# Designing an antibody against a bacterial acyl carrier protein

The starting design is an antibody Fv that sits across several helices of a bacterial acyl carrier protein and the loop between two of them.

Starting design: VH: EVQLVQSGAEVKKPGASVKVSCKASGYIDTISFMHWVRQAPGQGLEWIGGIIRLLGITKYRQKFQGRVTMTADTSTSTVYMELSSLRSEDTAVYYCARLGPSSDSDESEYDTQVWGQGTLVTVSS VL: DVQVTQSPSSLSASVGDRVTITCRSSQSTEKRSYIIYYSWYLHKPGKAPQLLIYETSNRASGVPDRFSGSGSGTDFTLTISSLQPEDFATYYCMQEYGRSYTFGQGTKVEIK

Target: MTNSQDIAQRVRQVLAQQARLSHDALTLDDTADLYQAGMTSHASVNVMLALEAEFDVEFPDHMLTRAVFASISAITAAVARLTDA

Predicted starting complex, target first:
């Protein structure tokens, strides 16, 4: 499993627990819009906190945007940047 | 379009407290922080702290820790900043702001920086 | 608290000049997992501050390409490659570390 694939899988697990999606987070397409899939703004803050705990990172304020949390691929890219430092 | 509307100017004595409000007008539904920044006369910008209004998560600049409290009322889309033990050097214009990057999302007003009109707080003996 | 020092504090330049403003942070980068992010703001009297550069070198949306940012460690630079009449303003750098922010003291740019 590549580092990016490992991050994406762990992101999916966090979403499955926190995001309250209408679809199974483990099988949802990486580019699917999570808000259209049922993630509320409240859920997205809980997802953010759970991702911080999972990856031992802190999202900087400028990454706390709807666009960054809108898809598995966007979240994975952001986490990859934070963990690659 | 989102606007941030702040409460009016205040005059306070040293040792008092001030509570400034910042109401979001329009749609704001974001994960991001709402920030407070001040500018004293003839001085530059100074960040005070911020709050994620949905869960009340706060972060304060260390200089203000113990004197500042930020709260939110989600039912009225309003954020508050209270600064206590006021001194003359706290005289400033206080801004609330959403400081996210300029929009890289075509579909969301939340990705654009928005600044309130400012609230003058004057501390005088 | 972290100190962020801008230089120069003010400058005068002609239209077409290359302008460089620097910031230096006292922030220690040892033993910390957080990434230091720098941004640059333009501020004109009576207007809200405008974001120019985020994450050290990325231009914000709608910012002309004459504005560029660079740097590493604790030293960061804003460059205006060809100064325009609308660029007279006060410029601030801002350090983001964790979720704490520190503005530099500002640089006033005046057009001759």
């Amino acid at each position: 499993m590549t580092n990016s694939q490992d991050i994406a899988q762990r992101v999916r697990q966090v979403l499955a627990q926190q995001a309250r999606l209408s679809h199974d987070a483990l099988t949802l397409d990486d580019t699917a819009d999570l808000y259209q899939a049922g993630m509320t703004s409240h859920a997205s803050v809980n997802v953010m906190l759970a991702l911080e705990a999972e990856f031992d990172v802190e999202f900087p304020d400028h990454m706390l945007t709807r666009a960054v949390f809108a898809s598995i691929s966007a979240i994975t890219a952001a986490v990859a940047r934070l963990t690659d430092a | 379009e989102v606007q941030l509307v702040q409460s009016g100017a205040e005059v306070k004595k040293p040792g008092a407290s001030v509570k400034v409000s910042c109401k979001a007008s329009g749609y704001i539904d974001t994960i991001s922080f709402m920030h407070w920044v001040r500018q004293a006369p003839g001085q530059g910008l100074e960040w005070i702290g911020g709050i994620i209004r949905l869960l009340g998560i706060t972060k304060y600049r260390q200089k203000f820790q113990g004197r500042v409290t930020m709260t939110a009322d989600t039912s009225t889309s309003t954020v508050y900043m209270e600064l206590s033990s006021l001194r003359s050097e706290d005289t400033a214009v206080y801004y609330c702001a959403r400081l996210g990057p300029s929009s890289d999302s075509d579909e969301s007003e939340y990705d654009t920086q928005v600044w309130g009109q400012g609230t003058l707080v004057t501390v005088s003996s | 608290d972290v100190q962020v020092t801008q230089s120069p504090s003010s400058l005068s330049a002609s239209v077409g000049d290359r302008v460089t403003i620097t910031c230096r942070s006292s922030q220690s980068t040892e033993k910390r997992s957080y990434i230091i992010y720098y941004s640059w703001y333009l501020h004109k009297p009576g207007k809200a501050p405008q974001l120019l550069i985020y994450e050290t070198s990325n231009r914000a949306s709608g910012v002309p390409d004459r504005f560029s940012g660079s740097g590493s460690g604790t030293d960061f630079t804003l460059t205006i490659s060809s100064l325009q009449p609308e660029d007279f303003a006060t410029y601030y750098c801002m350090q983001e570390y964790g979720r704490s922010y520190t503005f530099g003291q500002g640089t006033k740019v005046e057009i001759k």

Every structure and effect on binding here is computed, not measured. Numbering is sequential along each chain. Antibody residues are labelled heavy or light, and all others belong to the target.

Heavy Ile31, Leu54 and Leu55 gather around Val45, on a largely hydrophobic patch. Both chains hydrogen-bond to Asp61, while light Arg99 forms salt bridges with Glu52 and Glu58. Each variant is made from the best design so far, and its mutations carry forward only if predicted binding improves.

## Heavy I57V and light Y34A

Heavy Ile57 rests on Leu49, and light Tyr34 on Glu58. What does shortening both do to binding strength?

Predicted strength is about the same. Heavy Val57 only grazes Leu49 and light Ala34 has no lasting contact, while heavy Lys59 gains a salt bridge to Glu58. Both original contacts seem replaceable.

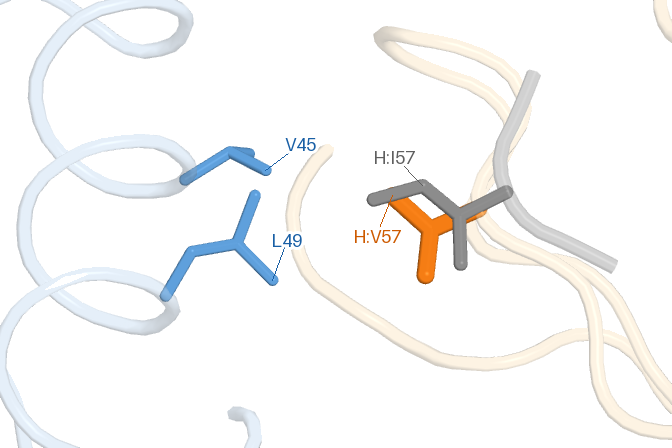
Heavy I57V near Val45 and Leu49, with the old side chain gray, the new one orange and target residues blue. Each close-up shows one of several predicted models, with close polar atoms joined by dashes; only those that persist from model to model count as bonds in the text.

## Heavy S105D and light G98V/Y101H

Heavy Ser105 brushes Ala67, light Gly98 brushes Glu58 and Pro60, and light Tyr101 hydrogen-bonds to Asp61. Do these mutations affect binding?

They don't appear to in the model. Light His101 keeps the bond to Asp61, suggesting that another hydrogen-bonding ring can serve here. The other two new residues make little or no contact.

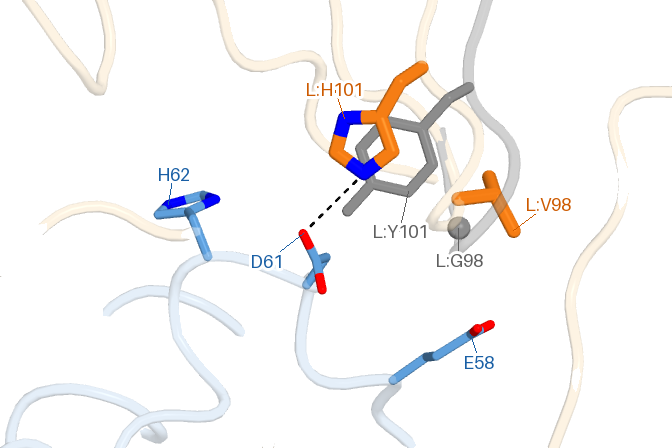
Light G98V/Y101H beside Glu58, Asp61 and His62.

## Light I35F/E96H

Light Ile35 lies against Leu82 and Ala85, and light Glu96 hydrogen-bonds to His62 and the Asp61 backbone. Would two aromatic replacements strengthen the grip?

No, the predicted grip is far weaker, and the antibody cannot be placed reliably. Either ring might crowd the interface, but their effects cannot be separated.

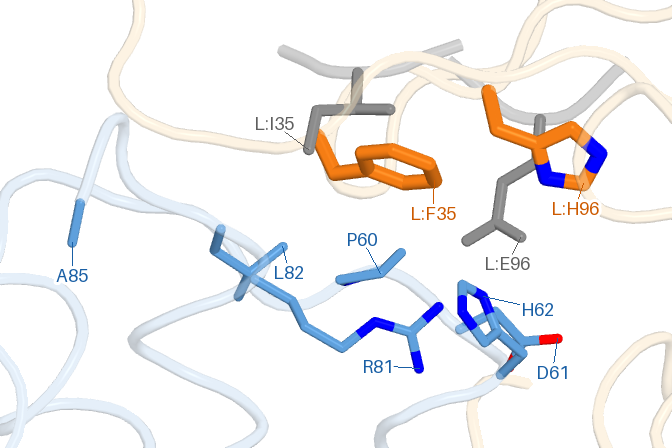
Light I35F/E96H with Asp61, His62, Leu82 and Ala85.

## Heavy I31D/F33H

Heavy Ile31 nestles among Ser44, Val45, Leu64, Thr65 and Phe69, while heavy Phe33 covers Asp61 and Leu64. Does this variant hold on more tightly?

Seemingly not: its modelled grip loosens greatly, leaving no trustworthy arrangement. Burying aspartate among hydrophobic side chains is probably costly, and the more polar histidine may add to the loss.

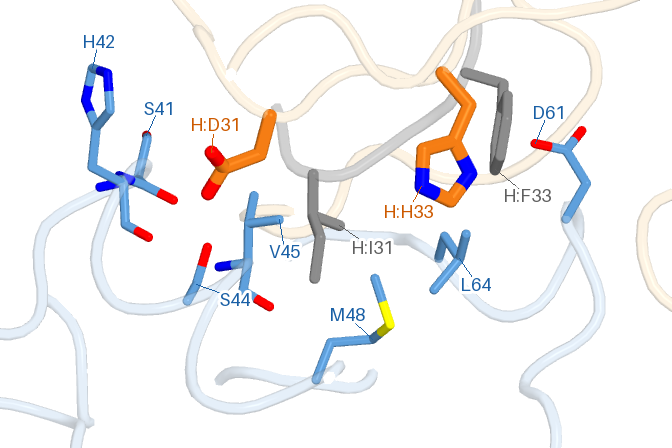
Heavy I31D/F33H overlaid on the earlier pose, near Val45, Asp61 and Leu64.

## Heavy I31R/I52M and light R99D

Heavy Ile31 occupies the hydrophobic patch, and heavy Ile52 skims Met48 and Leu64. Light Arg99 pairs with Glu52 and Glu58 and bonds to the Phe59 backbone. Should I be worried or hopeful about changing them?

Worried: binding is predicted to worsen sharply, with no dependable pose. Likely reasons are a charge entering the hydrophobic patch and an aspartate facing two glutamates.

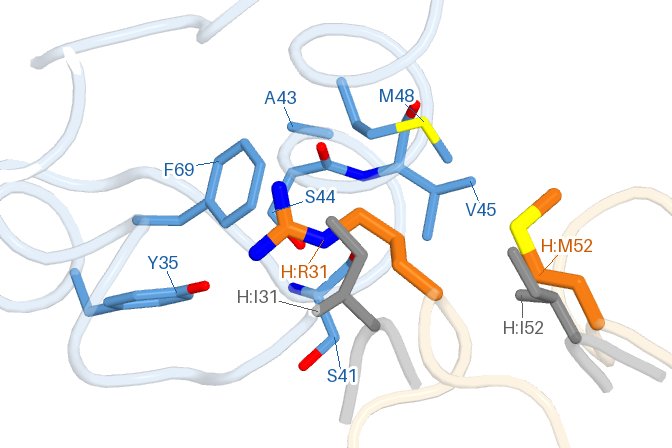
Heavy I31R/I52M overlaid on the earlier pose, near Val45, Met48 and Phe69.

## Heavy F33N/P101E and light E96N

Heavy Phe33 touches Asp61 and Leu64, heavy Pro101 touches His62, and light Glu96 bonds to Asp61 and His62. What is the impact of replacing all three?

Computed binding strength falls steeply, and the pose becomes uncertain. Losing an aromatic ring while placing a new carboxylate near Asp61 may disrupt the region where both chains meet the target.

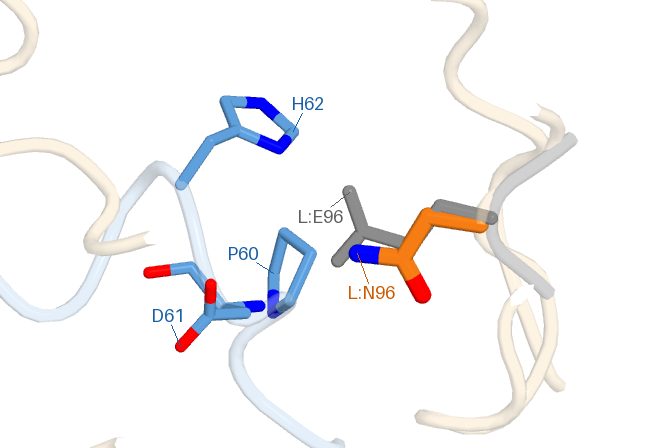
Light E96N overlaid on the earlier pose, near Pro60, Asp61 and His62.

## Heavy S105D and light E96Q

Heavy Ser105 scarcely reaches Ala67, whereas light Glu96 bonds to His62 and the Asp61 backbone. Does this pair change how the antibody binds?

It seems to: predicted binding improves, and both mutations are kept. Heavy Asp105 has no stable contact, and light Gln96 only grazes Pro60, Asp61 and His62. Elsewhere, heavy Ile52 settles on Leu64, heavy Leu55 meets His42 and heavy Lys59 pairs with Glu58, though some other packing is lost.

Glutamine keeps glutamate's shape without its charge, which may ease repulsion near Asp61. Heavy S105D also appears in an earlier neutral variant, but neither mutation is tested alone.

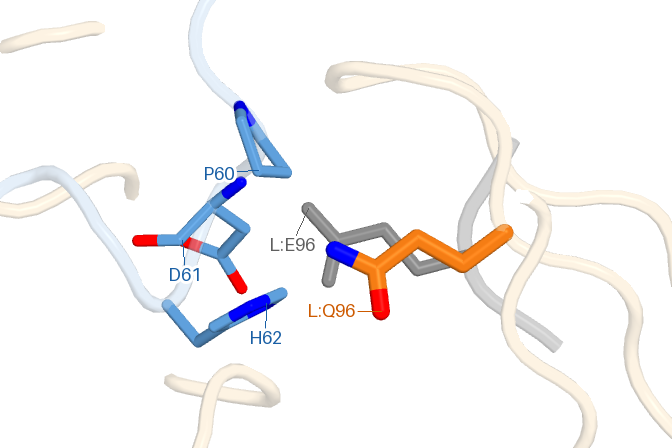
Light E96Q beside Pro60, Asp61 and His62.

## Heavy G100E and light R99L/Y101R

The heavy Gly100 backbone and light Tyr101 both bond to Asp61. Light Arg99 pairs with Glu52 and holds the loop at Glu58 and Phe59. Would these mutations firm up the grip?

No, they weaken it greatly in the model, and no convincing pose emerges. Leucine cannot form arginine's salt bridge, and heavy Glu100 may repel Asp61.

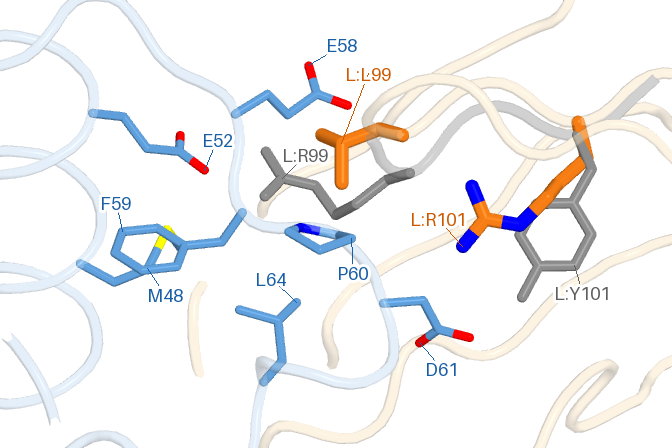
Light R99L/Y101R overlaid on the earlier pose, near Glu52, Glu58 and Asp61.

## Heavy I31L/I57L/P101A

Heavy Ile31 contacts Val45, Leu64, Thr65 and Phe69, heavy Ile57 skims Val45 and Leu49, and heavy Pro101 leans on His62. Does this variant hold the target more tightly?

Seemingly not: its predicted grip stays similar. Heavy Leu31 keeps the same partners, heavy Leu57 rests on Leu49, and heavy Ala101 hardly reaches His62. The patch appears to accept another aliphatic side chain of the same size.

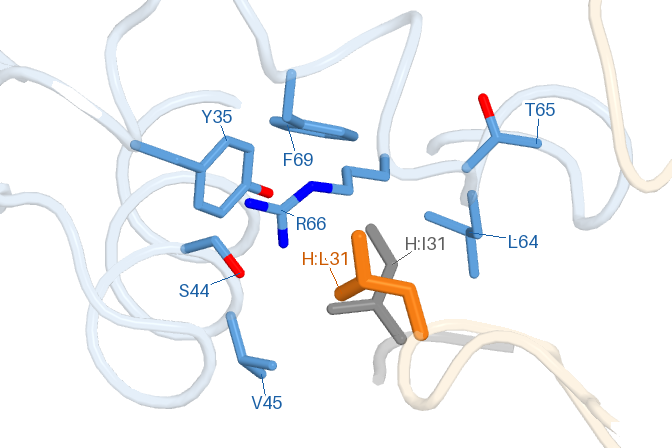
Heavy I31L among Val45, Leu64, Thr65 and Phe69.

## Heavy I31E/F33W and light R32K

Heavy Ile31 sits in its patch, heavy Phe33 lies on Asp61, and light Arg32 forms a salt bridge with Asp56. How should I expect these mutations to turn out?

Binding is predicted to be far worse. Heavy Glu31 bonds to Ser41 and still touches Val45, but leaves Leu64, Thr65 and Phe69. Heavy Trp33 makes only glancing contact, and light Lys32 loses Asp56. Lost hydrophobic packing plausibly contributes, as in the other variants with a charge at heavy 31.

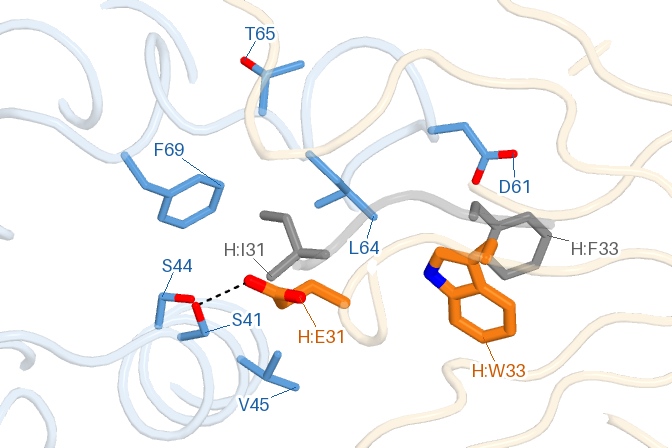
Heavy I31E/F33W with Ser41, Val45, Asp61 and Leu64.

## Heavy I52L and light R32N

Heavy Ile52 presses on Leu64, and light Arg32 pairs with Asp56. What happens to binding strength when both change?

Predicted strength decreases. Heavy Leu52 shifts to Val45, and light Asn32 has no lasting contact. The shorter, neutral asparagine gives up a salt bridge, though the altered heavy-chain packing could also be responsible.

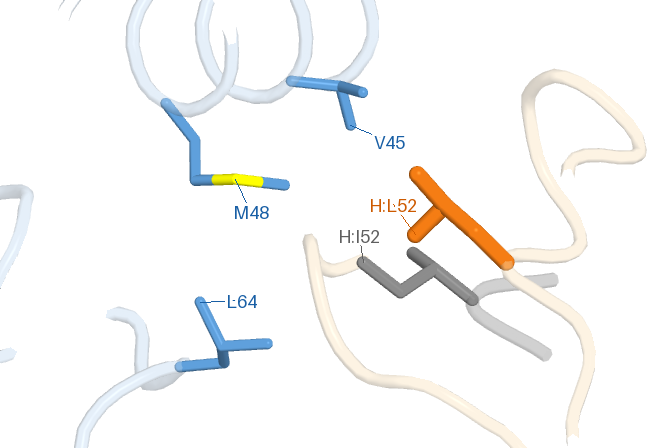
Heavy I52L near Val45, Met48 and Leu64.

## Heavy Y110G and light S33R/Y34A

Neither heavy Tyr110 nor light Tyr34 now touches the target consistently, and light Ser33 just reaches Leu82. Does changing them affect binding?

It seems to: computed binding improves, so all three carry forward. Light Arg33 makes backbone-to-backbone hydrogen bonds with Asp56 and Glu58, lies against Val57 and Thr83, and bonds to the Thr83 backbone. Light Ala34 grazes Glu58, heavy Gly110 stays clear, and light Arg32 gains a salt bridge to Glu52. Together, the mutations may let the first light-chain loop fit more closely along the target's acidic loop.

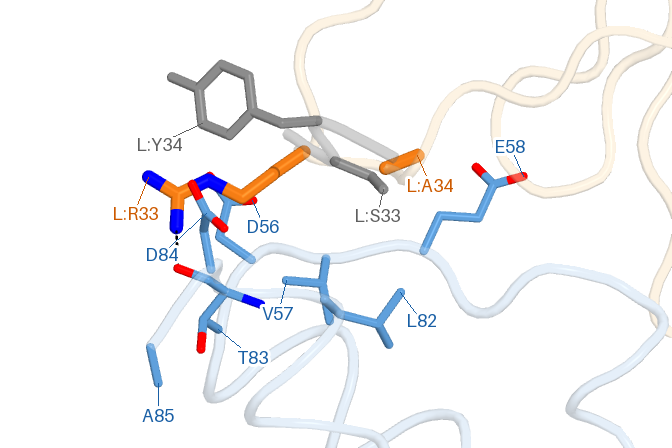
Light S33R/Y34A beside Asp56, Val57, Glu58 and Thr83.

## Heavy T30D/L99N

Heavy Thr30 lightly touches Ser41, as heavy Leu99 does Asp61. Would this pair strengthen the grip?

Yes, it strengthens predicted binding, and both mutations stay. Heavy Asp30 sits against Ser41 and hydrogen-bonds to it, while heavy Asn99 only skims Asp61 and His62. Heavy Glu109 gains a salt bridge to Arg81. A carboxylate is a good partner for serine, which may explain part of the gain.

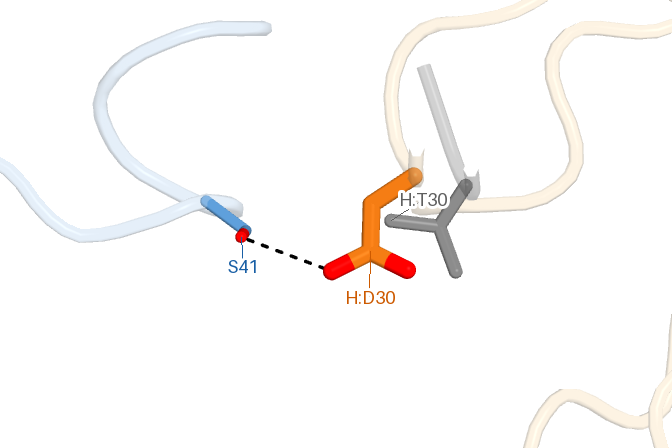
Heavy T30D beside Ser41.

## Heavy F33V/T112V

Heavy Phe33 rests on Asp61, and heavy Thr112 has no regular target partner. Does the double-valine variant hold on more tightly?

Seemingly not: its modelled grip loosens. Heavy Val33 still touches Asp61, but heavy His35 loses its packing there, heavy Lys59 its packing on Glu58, and heavy Glu109 its salt bridge. The phenyl ring may support neighboring contacts, although an indirect effect of heavy T112V remains possible.

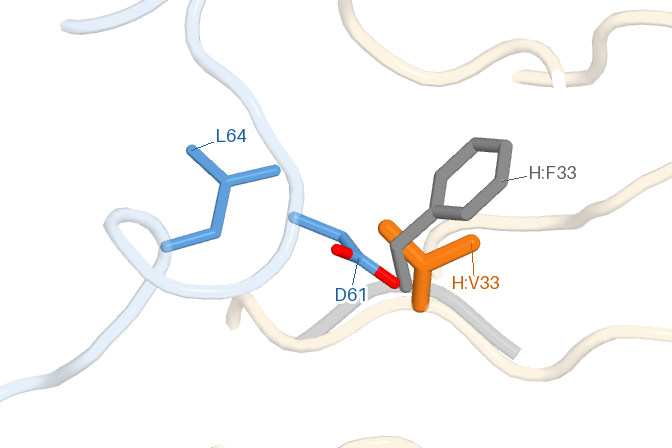
Heavy F33V near Asp61 and Leu64.

## Heavy S32A and light R32K

Heavy Ser32 brushes Leu64, while light Arg32 pairs with Glu52 and bonds to the Val57 backbone. Should I be hopeful or worried here?

Neither: predicted binding is largely left alone. Heavy Ala32 still brushes Leu64, and light Lys32 loses Val57 but keeps the Glu52 salt bridge. The positive charge seems sufficient in this setting.

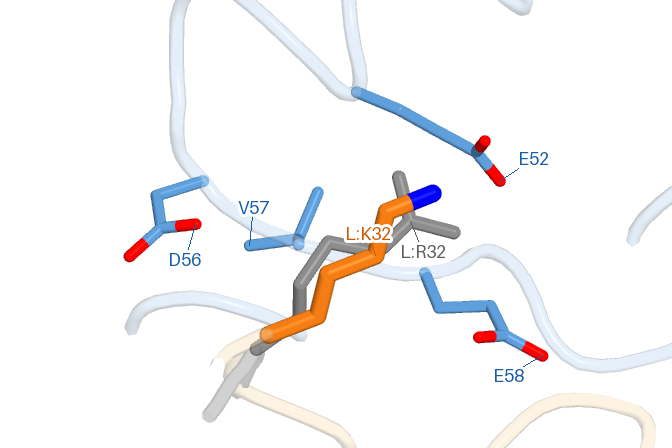
Light R32K with Glu52, Asp56, Val57 and Glu58.

## Heavy S32D/K59R

Heavy Ser32 lies at the edge of Leu64, and heavy Lys59 rests along Glu58 in a salt bridge. What impact do these mutations have?

Computed binding strength decreases. Heavy Arg59 keeps the salt bridge but loses the packing, and heavy Asp32 still only grazes Leu64. These small contact changes explain little, though a charge beside the hydrophobic patch may be unfavorable.

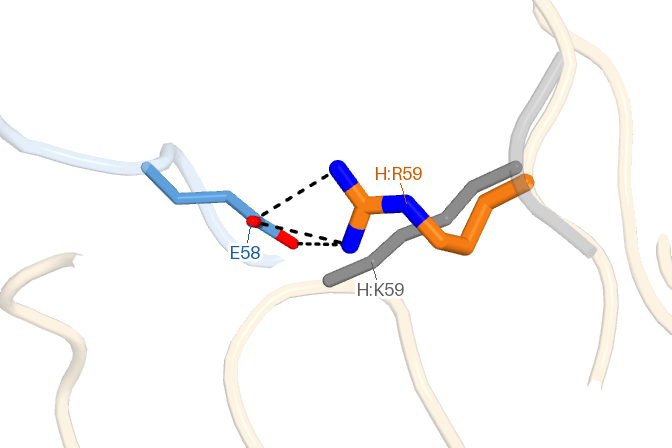
Heavy K59R beside Glu58.

## Light Y37N/R99M

Light Tyr37 covers Pro60 and hydrogen-bonds to His62. Light Arg99 engages Glu52 and the loop from Glu58 to Pro60. Would replacing them tighten the grip?

No, the predicted grip is much weaker, with no reliable placement on the target. Methionine lacks arginine's charge and side-chain hydrogen-bond donors, and asparagine lacks tyrosine's reach, so either could contribute.

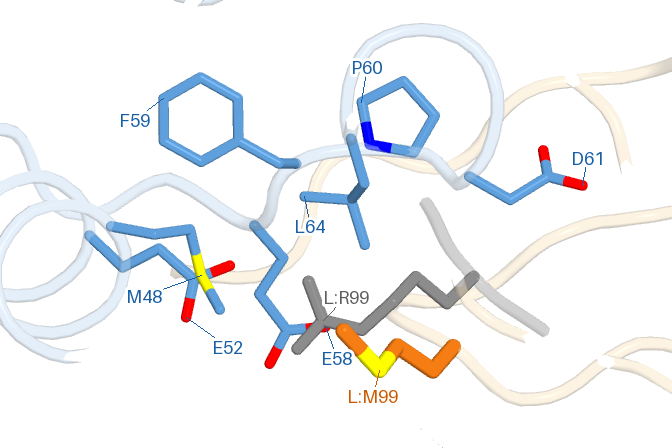
Light R99M near Glu52, Glu58, Phe59 and Pro60.

## Heavy L55G and light Y37T

Heavy Leu55 lies on His42 and Val45, and light Tyr37 on Pro60 and His62. Does the variant with smaller residues hold on more tightly?

Seemingly not: its computed grip stays similar, although both positions lose their contacts. Light Tyr37 thus looks dispensable, which points toward light R99M as the likelier cause of the preceding loss.

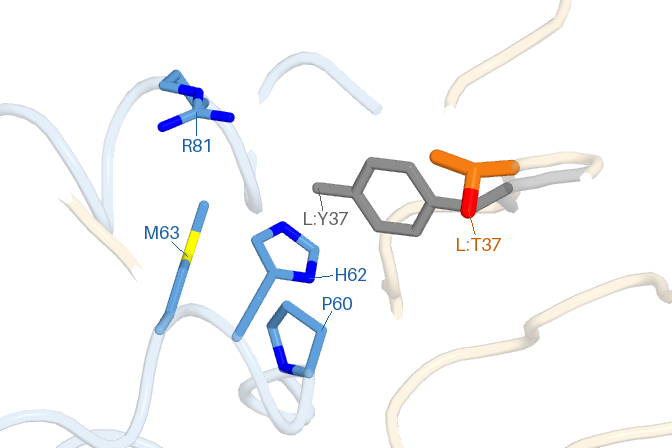
Light Y37T near Pro60, His62, Met63 and Arg81.

## The resulting design

The best design overall carries heavy T30D/L99N/S105D/Y110G and light S33R/Y34A/E96Q. It is predicted to bind far better than the start, with a confidently modelled interface.

Final design: VH: EVQLVQSGAEVKKPGASVKVSCKASGYIDDISFMHWVRQAPGQGLEWIGGIIRLLGITKYRQKFQGRVTMTADTSTSTVYMELSSLRSEDTAVYYCARNGPSSDDDESEGDTQVWGQGTLVTVSS VL: DVQVTQSPSSLSASVGDRVTITCRSSQSTEKRRAIIYYSWYLHKPGKAPQLLIYETSNRASGVPDRFSGSGSGTDFTLTISSLQPEDFATYYCMQQYGRSYTFGQGTKVEIK

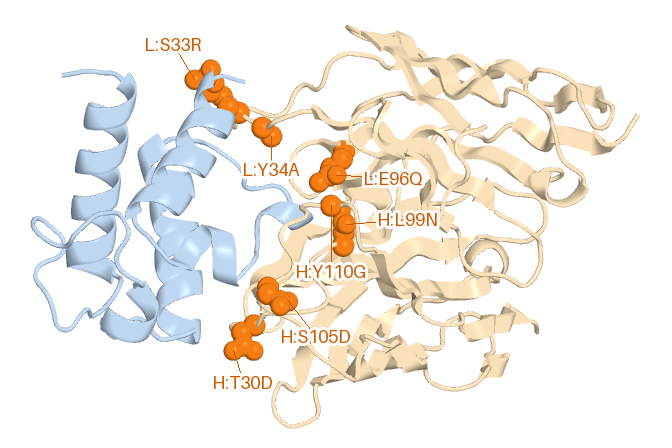
The whole final complex, with the target pale blue, the antibody pale orange and mutated side chains as orange spheres.

## What does this target want from a binder?

The predictions favor isoleucine or leucine at heavy 31 against Val45, Leu64 and Phe69. Around Asp61, they favor heavy Phe33 and neutral hydrogen-bonding residues: heavy His35, light Gln96, and tyrosine or histidine at light 101.

Along the acidic stretch from Glu52 to Glu58, they favor positive side chains: light Arg99, heavy Lys59, and arginine or lysine at light 32. Hydrogen bonds at the rim, from light Arg33 and heavy Asp30, accompany further predicted gains, while heavy 55 and 57 and light 37 can tolerate smaller residues.

The predictions argue against a charge at heavy 31, replacing heavy Phe33 or removing light Arg99. Because every variant combines mutations, these preferences for single positions remain inferences.